Editing an antibody Fv against a glycine cleavage H protein

A phenylalanine on a short helix marks this site, where the antibody's heavy and light chains both reach it. The target is the lipoyl-binding domain of glycine cleavage system H protein from Leptospira borgpetersenii serovar Hardjo-bovis. All structures and binding outcomes here are computed, and none has been measured.

Target: TALIGISDFAQSALGDIVFVDLPKSGKTVKQFETFGTIESVKAAEDLYAPVGGEVIESNSALSKNPGDVNSKPFDSWMIKVK

Starting Fv: VH: QVQLVQSGAEVKKPGSSVKVSCKSSGGNYQLYVISWVRQAPGQGLDWMGGIMPMPRKTAYAQKFQGRVTISADIFSNTAYMELNSLTSEDTAVYFCARFDIFILGTDDIVWGQGTTVTVSS VL: QSALTQPPAVSGTPGQRVTISCSGSDSNIGAYGVNWYQQFPGTAPKLLIYSDNRRPSVVPDRFSGSKSGTSASLAISGLQSEDEAEYYCAAGKSLISLGVFGGGTQLTVL

Heavy and light chain residues carry the prefixes H: and L:, and target residues carry none. Numbering is sequential along each chain and follows no antibody scheme.

Initially, CDR-H3 hydrogen-bonds to Ser7 and Asp8, while CDR-H1 and CDR-H2 lie against Phe32, Tyr48 and Pro50. The light chain covers the helix from Asp8 to Leu14, including that phenylalanine, Phe9. Each mutant is compared with the parent, the best design so far.

1. H:M54V with H:F102Y leaves computed binding about the same. In CDR-H2, valine touches Phe32 as methionine does. In CDR-H3, H:Tyr102 keeps Leu47 and Tyr48, adds Ile6, Phe35 and Pro50, and hydrogen-bonds to the Tyr48 backbone. Its neighbors H:Ile101 and H:Ile103 lose some hydrogen bonding to Ser7, which may cancel the gain. The parent stays.

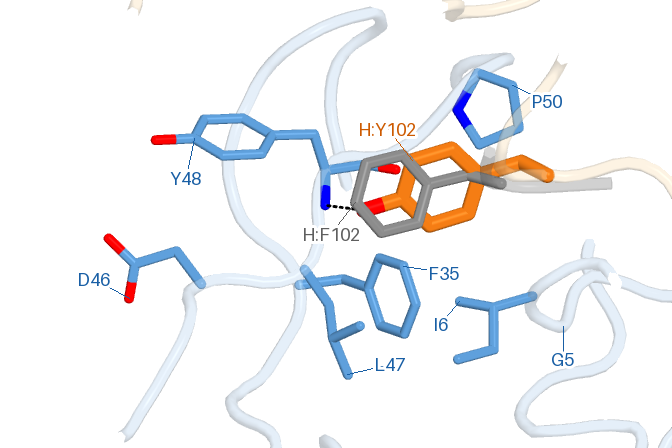
H:F102Y is shown near Ile6, Phe35, Leu47 and Tyr48, with the old side chain gray, the new one orange and target residues blue. In every panel, a dashed line is a polar contact in that particular model; a bond that most other predictions lack is treated as absent in the text.

2. With H:I101Q and L:S51V, predicted binding is weaker. In the parent, H:Ile101 bonds to Ser7 through its backbone, and L:Ser51 in CDR-L2 hydrogen-bonds to Gln11. Valine lacks the serine's hydroxyl, and glutamine is longer and more polar than isoleucine. Either could matter, but the mutant has no reliable pose to inspect. Both edits are dropped.

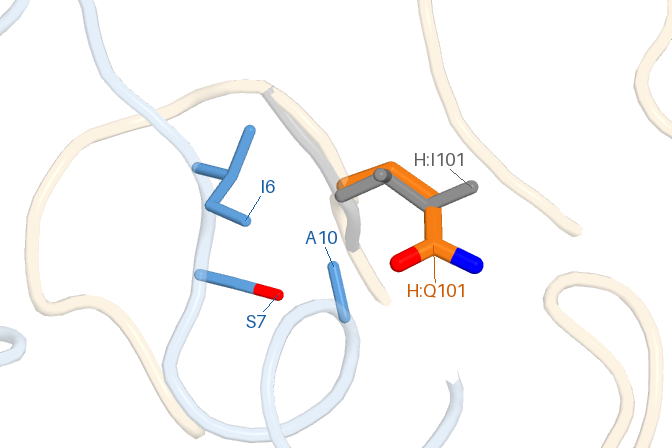
H:I101Q is shown with Ile6, Ser7 and Ala10.

3. Computed binding goes down with H:T106S and L:G92T. CDR-H3 keeps its backbone bond from position 106 to Asp8, and L:Thr92 in CDR-L3 rests on Ala13, which glycine only grazes. However, L:Gly33 loses its backbone bond to Ser12, and L:Ala31 leaves Lys42. The added bulk may displace CDR-L1. Neither edit is kept.

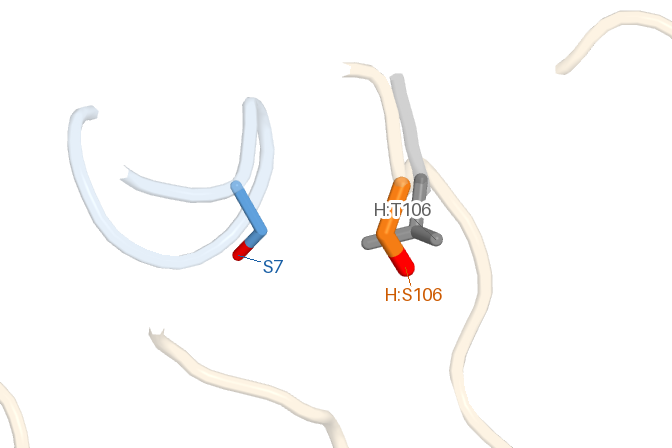
H:T106S is shown beside Ser7.

4. The mutant carrying H:P55Y and L:A31Y is a poorer predicted binder. H:Pro55 in CDR-H2 normally sits on Tyr48, and L:Ala31 in CDR-L1 on Lys42. Large rings may not fit where these compact residues lie, although the pose is too uncertain to tell. The parent is retained.

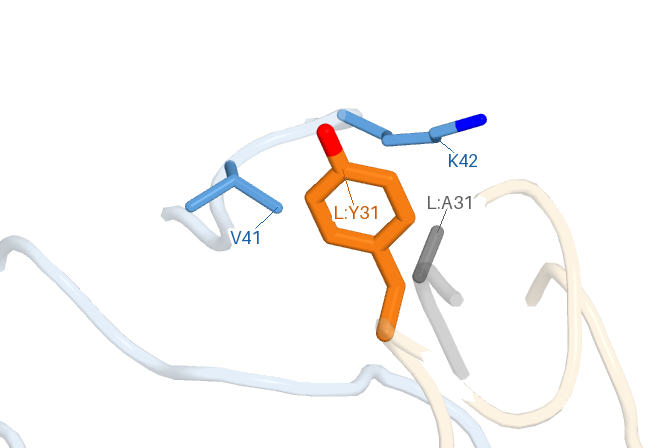
L:A31Y is shown with Val41 and Lys42.

5. With H:M52Y and H:I101T, predicted binding is stronger. H:Tyr52 in CDR-H2 packs against Tyr48, which methionine scarcely reaches. H:Thr101 keeps the backbone-to-backbone bond with Ser7 and now touches Ala10. The backbone of H:Ile103 switches from Ser7 to Gly5, and that of H:Thr106 gains a bond to Phe9. Aromatic packing and a better-seated CDR-H3 are both plausible causes. This mutant becomes the parent.

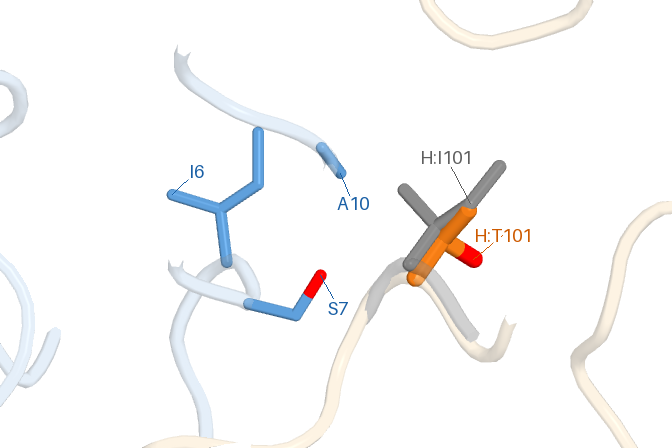
H:I101T is shown with Ile6, Ser7 and Ala10.

6. H:L31F with L:Y50R is computed to be highly unfavorable. In CDR-H1, phenylalanine keeps Phe32 and Pro50 but loses the leucine's contacts with Tyr48 and Ala49. In the framework, L:Arg50 forms a salt bridge with Asp8 but gives up the tyrosine's packing on Phe9. The new charge pair evidently does not rescue the mutant, and both edits are discarded.

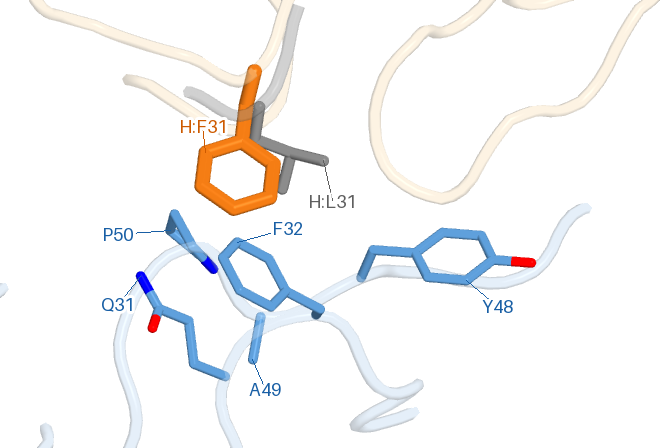
H:L31F is shown with Phe32, Tyr48, Ala49 and Pro50.

7. Computed binding falls sharply with H:Y52K and L:S94Y. Lysine replaces the ring lying on Tyr48 with a flexible, charged chain. Tyrosine adds bulk in CDR-L3, where the L:Ser94 backbone bonds to Ala13. No dependable pose emerges, so lost packing and crowding are only possibilities. The parent stands.

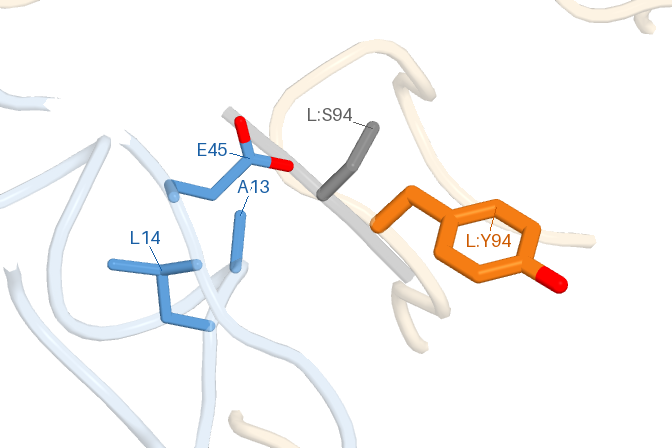
L:S94Y is shown with Ala13, Leu14 and Glu45.

8. H:I103M with L:L95N gives a much poorer predicted binder. The parent's H:Ile103 makes a backbone bond to Gly5, while L:Leu95 in CDR-L3 nestles among Ile6, Ala10, Leu14 and Glu45. A polar amide probably suits this largely nonpolar patch badly, but the complex cannot be modelled with confidence. Neither edit is carried forward.

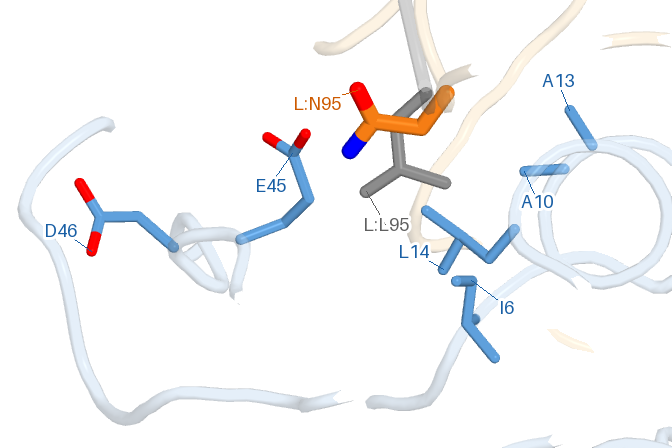
L:L95N is shown with Ile6, Ala10, Leu14 and Glu45.

9. The mutant with L:A31N and L:G33Y is far inferior by the score. These CDR-L1 positions supply the parent's contact with Lys42 and a backbone bond to Ser12. Glycine permits close approaches and backbone angles that other residues do not, so replacing it may distort the loop. The pose is unreliable, and the parent stays.

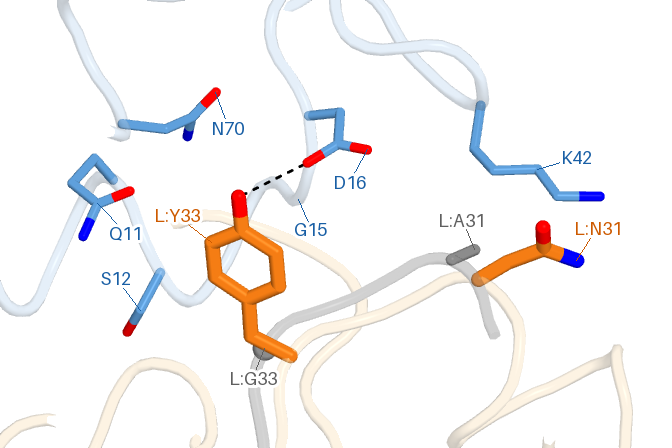
L:G33Y and L:A31N are shown with Ser12, Gly15, Asp16 and Lys42.

10. With H:F99W, H:L104Y and L:L95D, predicted binding is much weaker. The CDR-H3 edits enlarge residues that rest on Phe9 (H:Phe99) and on Gly5 and Trp77 (H:Leu104). Aspartate brings a negative charge to the nonpolar patch, next to the like-charged Glu45. Without a trustworthy pose these possible causes cannot be separated, and all three edits are dropped.

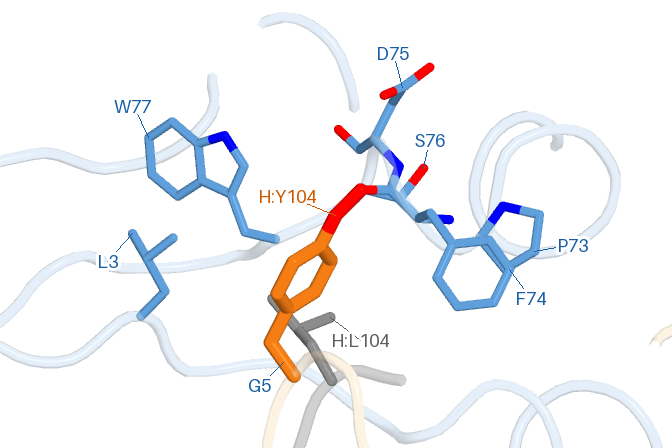
H:L104Y is shown with Leu3, Gly5, Phe74 and Trp77.

11. Computed binding goes up with H:T101V and L:K93G. Valine has the shape of threonine and keeps both the Ser7 backbone bond and the Ala10 contact, so the hydroxyl appears dispensable. In CDR-L3, lysine only brushes Ala13 and Glu45, whereas L:Gly93 bonds backbone to backbone with Ala13, perhaps because the loop can settle closer. H:Leu104 also reaches Leu3. Both edits pass into the new parent.

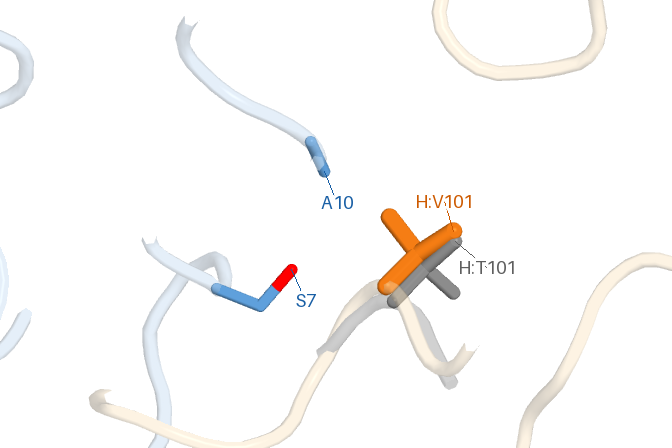
H:T101V is shown with Ser7 and Ala10.

12. The combination of H:F99W, L:G33S and L:L95A is computed to be very unfavorable. Tryptophan still touches Phe9, but L:Ser33 loses the backbone bond to Ser12. L:Ala95 is too short to fill the leucine's place and merely skims Ala13 and Leu14. L:Tyr32 also leaves Leu14, and L:Ser51 loses Gln11. The light chain seems to loosen along the helix, and the mutant is set aside.

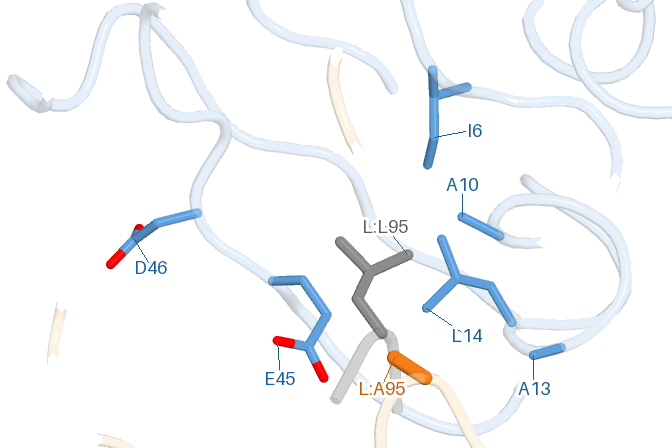
L:L95A is shown with Ile6, Ala10, Ala13, Leu14 and Glu45.

13. H:G105W with L:S51E makes a far poorer predicted binder. In CDR-H3, tryptophan packs on Phe74, which glycine hardly meets, but neighboring H:Thr106 loses its backbone bond to Phe9. H:Tyr52 and H:Leu104 also lose Tyr48 and Leu3, respectively. L:Glu51 still bonds to Gln11 and touches Ser12, yet brings a negative charge near Asp8. Loop displacement or repulsion could be responsible. The parent is unchanged.

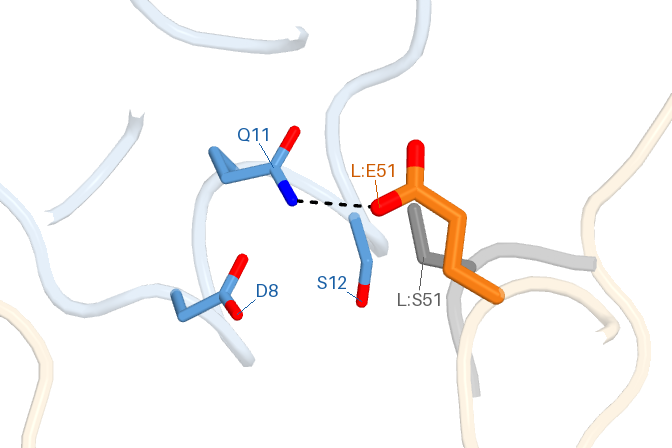
L:S51E is shown with Asp8, Gln11 and Ser12.

14. The mutant with H:F99I, L:N35Y and L:Y50D is superior by the score. Isoleucine preserves the Phe9 contact. In CDR-L1, asparagine barely reaches the helix, whereas L:Tyr35 packs on Phe9, Ser12 and Ala13 and hydrogen-bonds to the backbones of Phe9 and Ala13. L:Asp50 gives up the old tyrosine's contacts and sits near the like-charged Asp8, while H:Thr106 trades its backbone bonds for packing on Phe74. The new ring may outweigh these losses, perhaps using room freed by the two smaller residues. All three edits enter the parent.

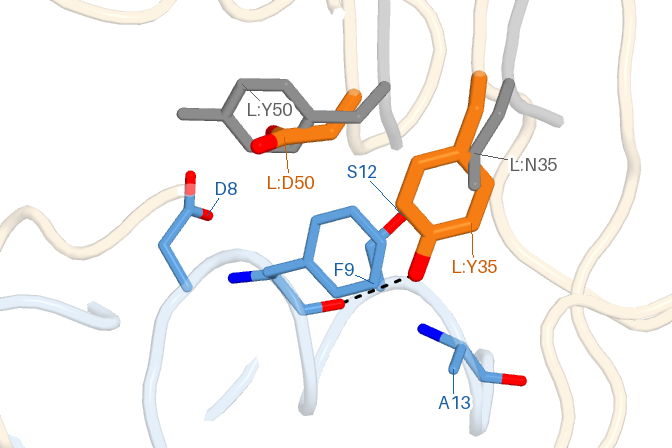
L:N35Y and L:Y50D are shown with Asp8, Phe9, Ser12 and Ala13.

15. Computed binding goes down steeply with H:F102Y, L:A31R and L:Y35N. H:Tyr102 keeps its packing and adds bonds to the Asp46 and Tyr48 backbones, while L:Arg31 exchanges Lys42 for Val41 and a backbone bond to Asp16. Restoring L:Asn35 leaves only a hydrogen bond to Ser12 in place of the ring's contacts. H:Asp100 loses Ser7, and H:Val101 loses Ala10. The result supports a role for L:Tyr35 without isolating it, and the parent stays.

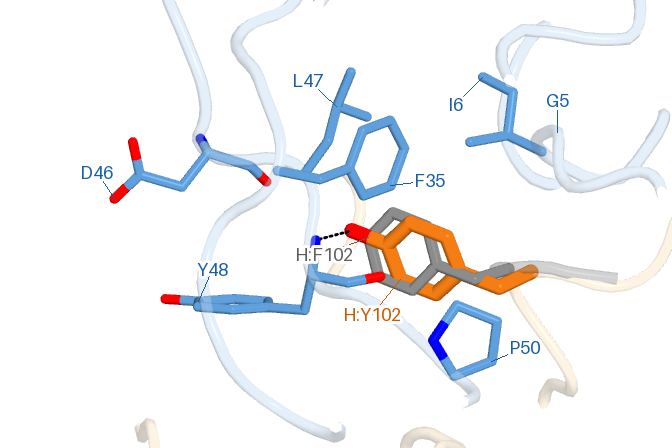
H:F102Y is shown with Ile6, Asp46, Leu47, Tyr48 and Pro50.

The best design is mutant 14, which differs from the start by H:M52Y, H:F99I, H:I101V, L:N35Y, L:Y50D and L:K93G. Its predicted binding is far stronger than that of the starting Fv, and its interface is modelled with confidence.

Final Fv: VH: QVQLVQSGAEVKKPGSSVKVSCKSSGGNYQLYVISWVRQAPGQGLDWMGGIYPMPRKTAYAQKFQGRVTISADIFSNTAYMELNSLTSEDTAVYFCARIDVFILGTDDIVWGQGTTVTVSS VL: QSALTQPPAVSGTPGQRVTISCSGSDSNIGAYGVYWYQQFPGTAPKLLIDSDNRRPSVVPDRFSGSKSGTSASLAISGLQSEDEAEYYCAAGGSLISLGVFGGGTQLTVL

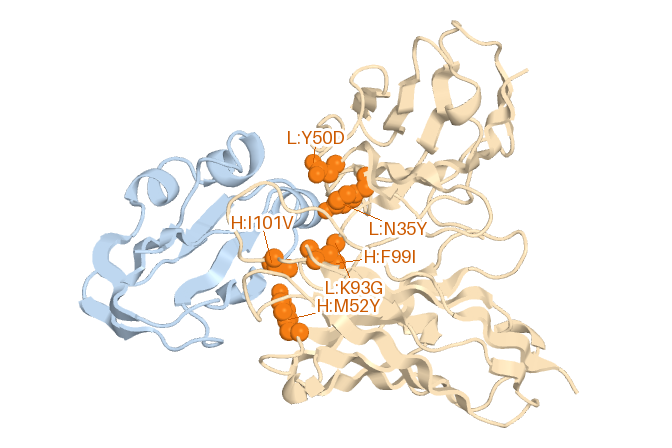
The final complex is shown with the target pale blue, the binder pale orange and side chains that differ from the start as orange spheres.

The predictions favor a close, mostly nonpolar fit around the Phe9 helix, secured by backbone hydrogen bonds. Because edits always come in groups, each individual preference is an inference. Phe9 is best enclosed by L:Tyr35 and the aliphatic H:Ile99, H:Ile109, L:Leu47 and L:Leu98. The patch at Ala10 and Leu14 suits leucine at L:95, and glycines at L:33 and L:93 let the backbone meet Ser12 and Ala13. At the polar rim, L:Ser51 bonds to Gln11 and L:Arg54 pairs with Asp8.

On the heavy chain, the predictions favor a small branched residue at H:101, beside Ser7 and Ala10, and leucine at H:104 against Trp77. The surface around Tyr48 and Pro50 suits H:Leu31, H:Tyr52 and H:Phe102, and adding a hydroxyl to the last brings no evident benefit.

The computed results discourage polar or short residues at L:95, replacement of L:Gly33, larger residues at L:31 and tryptophan at H:99 or H:105. Charge alone is a poor guide near Asp8, since L:Arg50 appears in a much poorer predicted binder and L:Asp50 in the best. Above all, the predictions favor added contacts that leave the helix closely covered and the CDR-H3 backbone seated on Ser7.